The target is the bacterial DNA-binding protein HU-beta.

Target sequence: MNKAELIEAIADAANLTKADAGRALDAVIDAITDALKKGDTVSLVGFGSFAVKERAERQGRNPQTGDSITIKAAKIPSFKCGKALKDAVN

Starting minibinder: SSSSKAEAVIVIAIIDSVIAAFVLKSGKASIETVDELIREIEKTIKALEEAEKEASEEDRRIIRRLLQSMRSNLENLRRLKRRLQS

Here is the predicted structure of the unmutated complex.
């Protein structure tokens, strides 16, 4: 399923035009992105939640040289499936 | 935008509508999940009705279409709940 096909599904489900559904999809993506940037979660009843997991900075080794290297901390977006979604795919 | 009450409710209603369509298509959600979604949709319908009173013409058009679909989803979810209880 590509973006255009997803937009058609949203339009049908929400009773919107494809243009309105397209703007809505972009707004949802932006809203989730902005919330996660702030360290907030996004919880969608019946579907699941989006959150950020943090990977701490740590030390490693270059396997070819043996030199110590710093592995930077990172924020990793994640999704936790809700019960309705788990049930639906099984 | 976070400054418009109508815009925030519209986004919520779109998300609820997509989730409702997903749950209805699958038919496998638990009664608890269906109940939770029914309550969410009831709240969103009420919020849309309040937002419609003060919304711009453009937002009002979108709200009316969403209300039509949300009310249909609510009825279909209530029907699904009855099937799951049998």
């Amino acid at each position: 399923m590509n973006k255009a096909e997803l937009i058609e599904a949203i339009a049908d489900a929400a009773n919107l035009t494809k243009a309105d559904a397209g703007r809505a999809l972009d707004a949802v993506i932006d809203a989730i992105t902005d919330a996660l940037k702030k360290g907030d979660t996004v919880s969608l009843v019946g579907f699941g939640s989006f959150a950020v997991k943090e990977r701490a900075e740590r030390q490693g080794r270059n396997p070819q040289t043996g030199d110590s290297i710093t592995i930077k901390a990172a924020k990793i977006p994640s999704f936790k499936c809700g019960k309705a979604l788990k049930d639906a795919v099984n | 935008s976070s400054s418009s009450k109508a815009e925030a409710v519209i986004v919520i209603a779109i998300i609820d509508s997509v989730i409702a369509a997903f749950v209805l298509k699958s038919g496998k959600a638990s009664i608890e999940t269906v109940d939770e979604l029914i309550r969410e949709i009831e709240k969103t319908i009420k919020a849309l009705e309040e937002a419609e009173k003060e919304a711009s013409e453009e937002d009002r058009r979108i709200i009316r279409r969403l209300l039509q679909s949300m009310r249909s989803n609510l009825e279909n979810l209530r029907r699904l709940k009855r099937r799951l209880q049998s």

All structures and effects described here come from computational prediction, and none has been confirmed by experiment.

## Candidate 1: K28N+T33I

Binder K28, in a loop, lies against target D87 and hydrogen-bonds to the N90 backbone, while binder T33 grazes target G46 and A84. The pair is computed to be unfavorable. No reliable bound structure emerges. Asparagine may lack lysine's reach, but either mutation could be responsible.

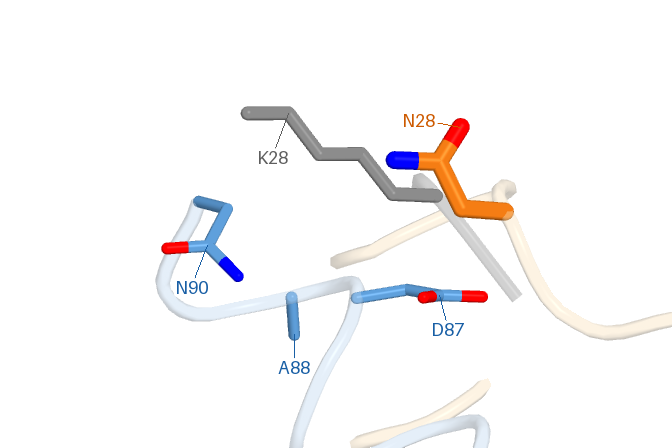
K28N near target D87, A88 and N90, with the old side chain gray, the new one orange and target residues blue. Only one of the repeated predictions is pictured each time, with dashes for its possible hydrogen bonds; a bond that most other predictions lack is treated as absent in the text.

## Candidate 2: I14V+I15M+S86Q

In binder helix 1, I14 rests on target L16 and A24, and I15 on target V28 and L44; binder S86 has no stable contact. The combination is expected to enhance affinity and becomes the reference. V14 only brushes target I10, L16 and A24, M15 keeps both partners, and Q86 stays free. Binder I19 loses target G46. A smaller residue beside a flexible methionine may seat the helix better, though no mutation is isolated.

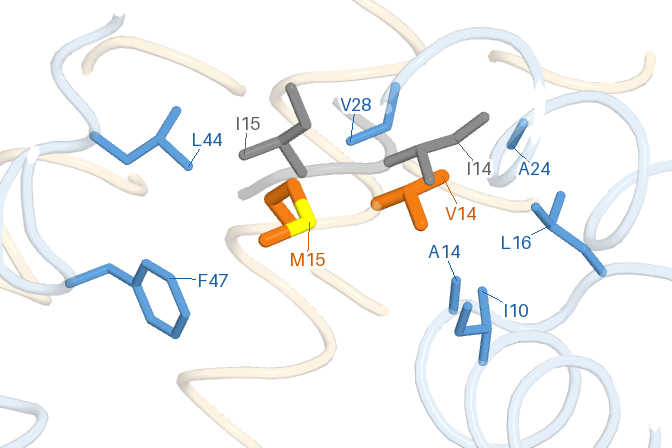
I14V and I15M with target I10, A14, L16, A24, V28, L44 and F47.

## Candidate 3: N73D

Binder N73, in helix 3, has a faint contact with target A13. The calculation is indifferent to aspartate, and the reference stands. D73 makes no lasting contact, and binder S69 shifts its hydrogen bond from the backbone of target A14 to that of A13, probably an even trade.

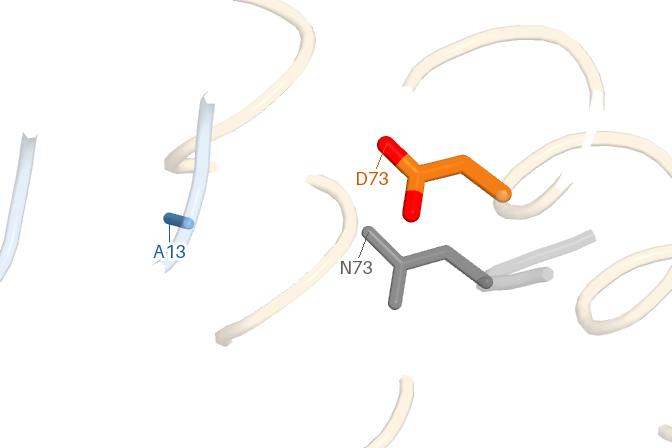
N73D beside target A13.

## Candidate 4: V14F+E58L

Binder V14 lightly contacts target I10, L16 and A24, and binder E58 sits near the like-charged target D20. This candidate ranks worse and is dropped. Its placement on the target is uncertain. Phenylalanine may be too bulky for a site that accepts valine and isoleucine, although E58L could also contribute.

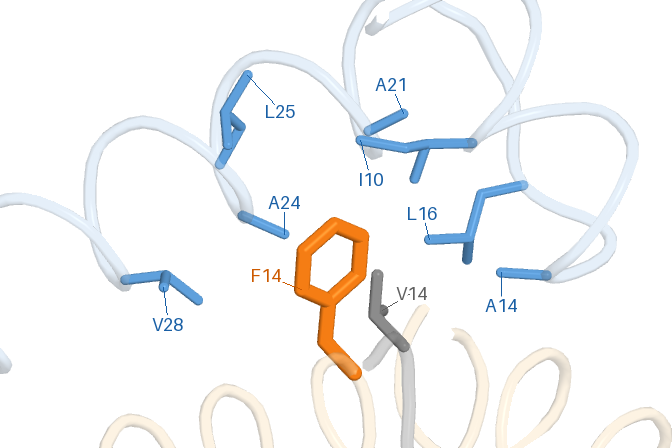
V14F among target I10, A14, L16, A21, A24, L25 and V28.

## Candidate 5: E36D

Binder E36, in helix 2, leans on target V45. Predicted affinity is essentially unchanged, so E36 stays. The shorter aspartate hardly reaches V45, while binder I19 regains target G46, which may compensate.

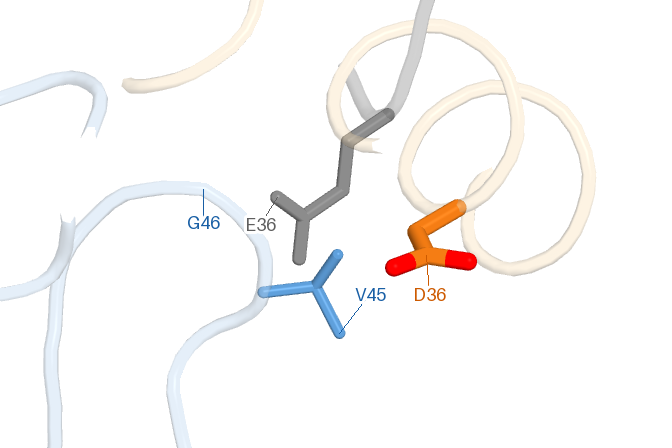
E36D near target V45 and G46.

## Candidate 6: E32S

Binder E32, also in helix 2, has no persistent partner on the target. The mutation is computed to be neutral and is not kept. Serine makes no steady contact either, as fits a position outside the interface.

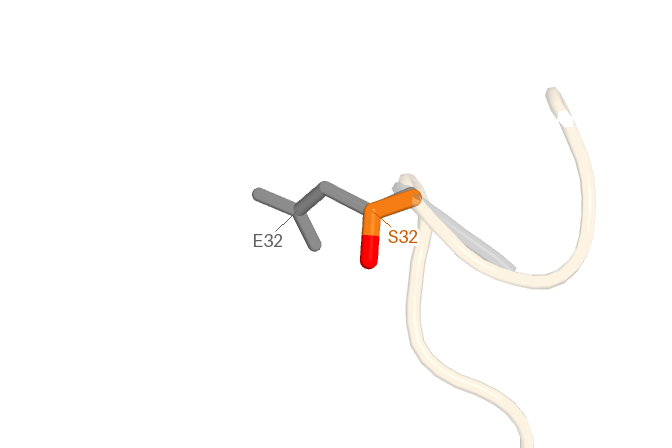
E32S, with the old binder laid onto the new pose and no target residue near enough to draw.

## Candidate 7: A21Q+F22V+R65S

Binder A21 grazes target A13, and binder F22 contacts target A88. Binder R65 lies against target N15 and makes hydrogen bonds with it involving both backbones. The result is a large predicted loss, and the reference holds. The complex cannot be modelled with confidence. Shrinking two large interface residues is a plausible cause, but the three effects cannot be separated.

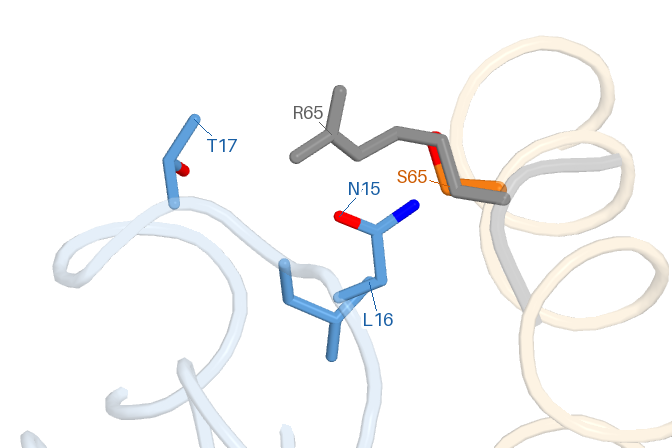
R65S by target N15, L16 and T17.

## Candidate 8: L66T

Binder L66, in helix 3, sits against target A14 and L16. The calculation disfavors threonine, so leucine remains. T66 keeps only a faint contact with L16. Also lost are binder R61's salt bridge to target D20, binder R65's bond to the target N15 backbone, and binder E40's contact with target V45. Leucine's nonpolar bulk probably steadies this helix against the target.

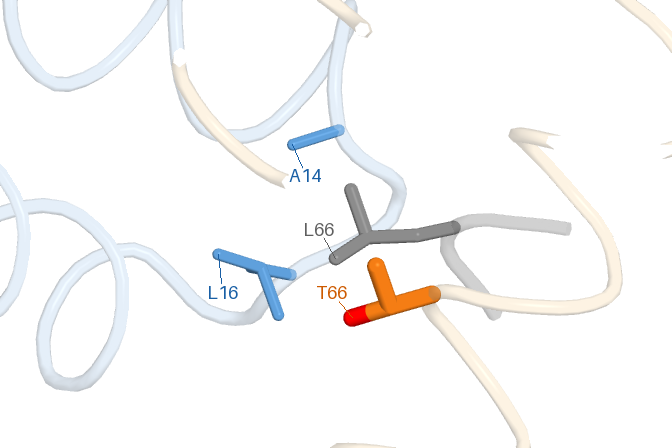
L66T facing target A14 and L16.

## Candidate 9: S17L+E58I

Binder S17 fits against target A14, and binder E58 is close to target D20. Together the mutations are expected to reduce affinity sharply and are discarded. No dependable binding mode is found. Leucine may crowd A14, or the loss of E58 may matter despite its apparent repulsion from D20.

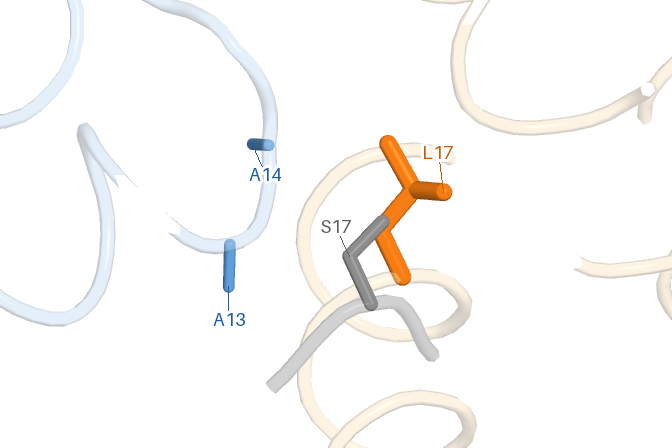
S17L next to target A13 and A14.

## Candidate 10: S69A

Binder S69, in helix 3, hydrogen-bonds to the backbone of target A14. Alanine brings a predicted gain and enters the reference. A69 trades that bond for nonpolar contact with A14. Binder F22 picks up target F47, while binder E40 loses target V45. A methyl group probably suits this surface better than a hydroxyl, which must shed water, and alanine also favors helices.

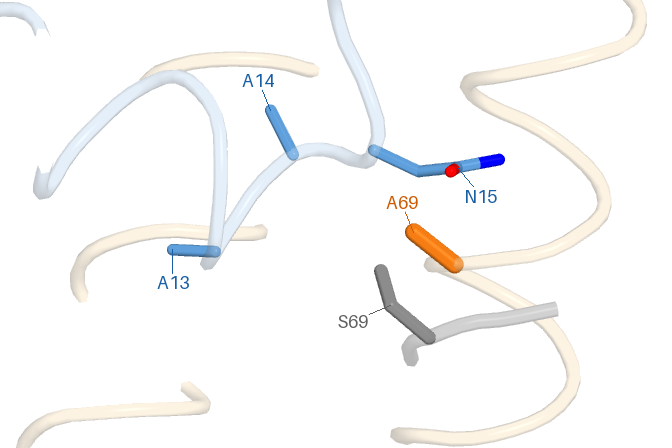
S69A with target A13, A14 and N15.

## Candidate 11: E58Q+L66K

Binder E58 now skims target R23, and binder L66 rests on target L16. The calculation strongly disfavors the pair, and neither is kept. The binder has no well-defined position on the target. A charge against L16 is the likely problem, consistent with L66T. However, every candidate that replaces E58 has fared poorly, always alongside another mutation, so E58Q cannot be cleared.

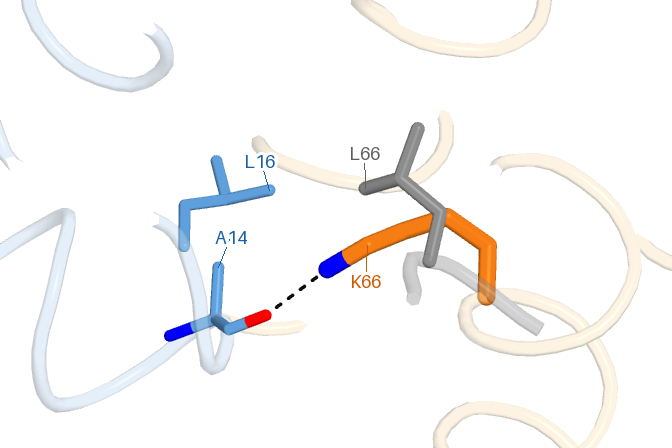
L66K facing target A14 and L16.

## Candidate 12: E36Y

Binder E36 lies along target V45. With tyrosine the design ranks worse, leaving the reference as it is. Y36 still contacts V45, but binder K28 loses its hydrogen bond to the target N90 backbone. Since the smaller aspartate is tolerated, the ring may be nudging the binder out of position.

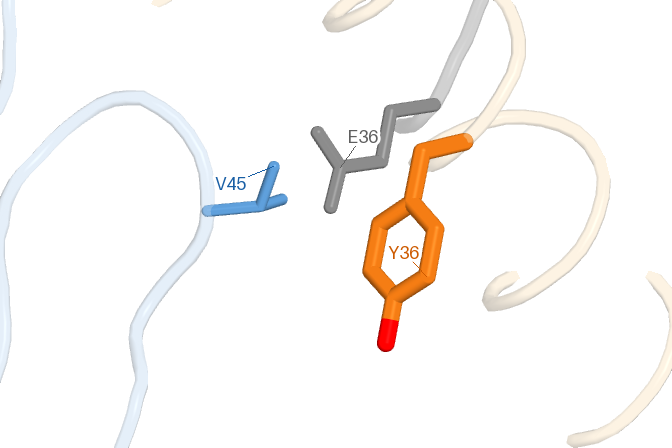
E36Y against target V45.

## Candidate 13: R65Q

Binder R65 contacts target N15 and L16, with hydrogen bonds from its own backbone to N15 and to the N15 backbone. Glutamine is computed to be unfavorable and is not adopted. Only the bond from the binder backbone survives. Arginine's length probably supplies the other contacts, which would also fit the candidate containing R65S.

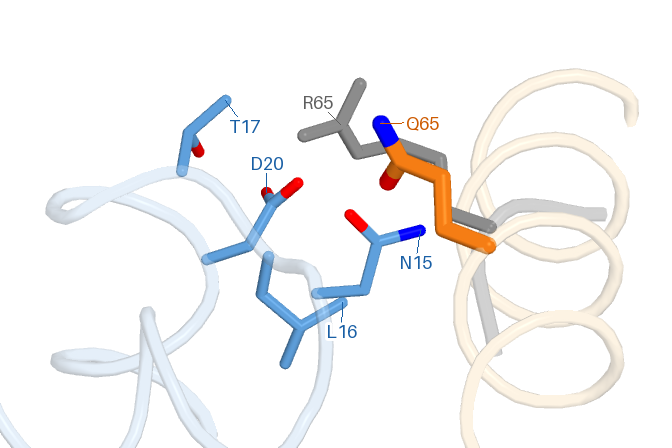
R65Q near target N15, L16, T17 and D20.

## Candidate 14: L37F

Binder L37, in helix 2, also touches target V45. The mutation is expected to reduce affinity, so L37 stays. F37 reaches the same valine and adds no partner, while binder F22 loses target F47. The larger ring may disturb the neighboring packing.

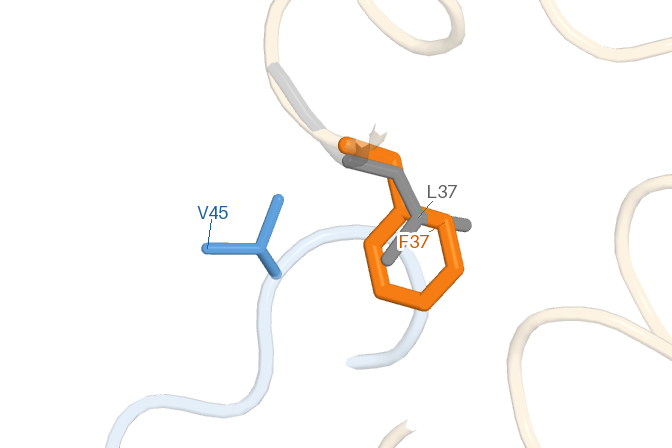
L37F against target V45.

## Candidate 15: I19N+N73H

Binder I19, in helix 1, contacts target L44 and F47, and binder N73 grazes target A13. The calculation favors this pair, which becomes the reference. N19 lies against target L44 and V45 and hydrogen-bonds to the V45 backbone, while H73 bonds to the target A13 backbone. Binder T33 gains target V45. Binder F22 loses target A88, and binder K28 loses its bonds to the target D87 and N90 backbones. The two new hydrogen bonds may outweigh these losses, but neither mutation is tested alone.

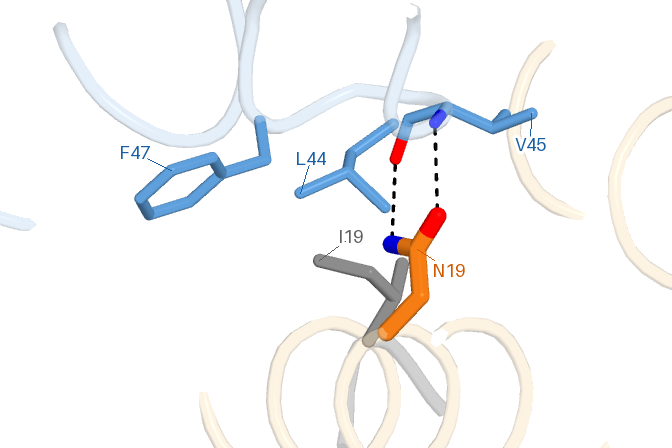
I19N with target L44, V45 and F47.

## Candidate 16: I31V

Binder I31, in helix 2, makes no sustained contact with the target. The ranking is about level, and the reference is retained. V31 is likewise away from the interface, so losing one methyl group probably matters little.

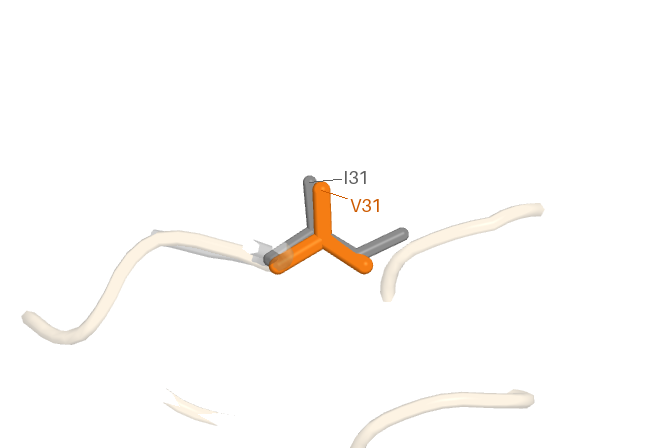
I31V, with no target residue close enough to show.

## Final design

The best design is candidate 15, which carries I14V+I15M+I19N+S69A+N73H+S86Q. It ranks far better than the starting binder, and its interface is predicted with confidence.

Final sequence: SSSSKAEAVIVIAVMDSVNAAFVLKSGKASIETVDELIREIEKTIKALEEAEKEASEEDRRIIRRLLQAMRSHLENLRRLKRRLQQ

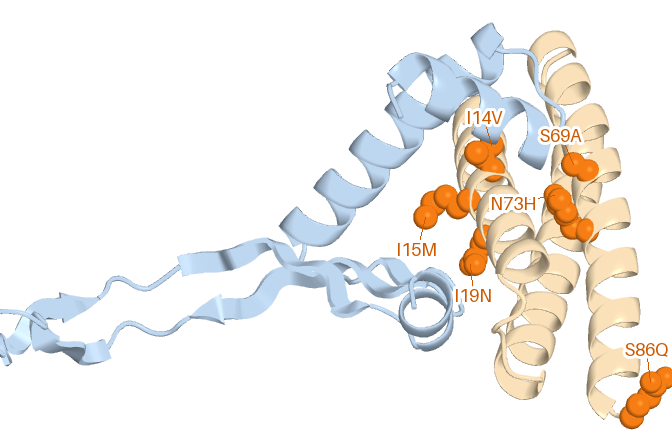
The whole final complex, with the target pale blue, the binder pale orange and side chains that differ from the start as orange spheres.

## What the predictions favor

The predictions favor a largely nonpolar face on binder helix 1. Binder V11 and M15 cover target V28, with M15 also reaching L44. Binder V14 meets target A24, V18 meets target I10, and the aromatic F22 lies against target F47, A84 and L85. Binder S17 is small where it faces target A14.

On helix 3, the calculation prefers leucine at binder position 66 against target A14 and L16, alanine at 69, and arginine at 65 beside target N15. Binder R61 adds a salt bridge to target D20. Side chains able to bond to the target backbone, binder N19 at target V45 and H73 at target A13, are favored as a pair. Binder T33, E36 and L37 surround target V45, while positions 31 and 32 tolerate the substitutions tried.

Single mutations argue against aromatic rings at binder positions 36 and 37, threonine at 66 and glutamine at 65. Bulk at 14 or 17, a charge at 66, and replacing F22, K28 or E58 also look risky in the predictions, though that evidence comes only from combined mutations.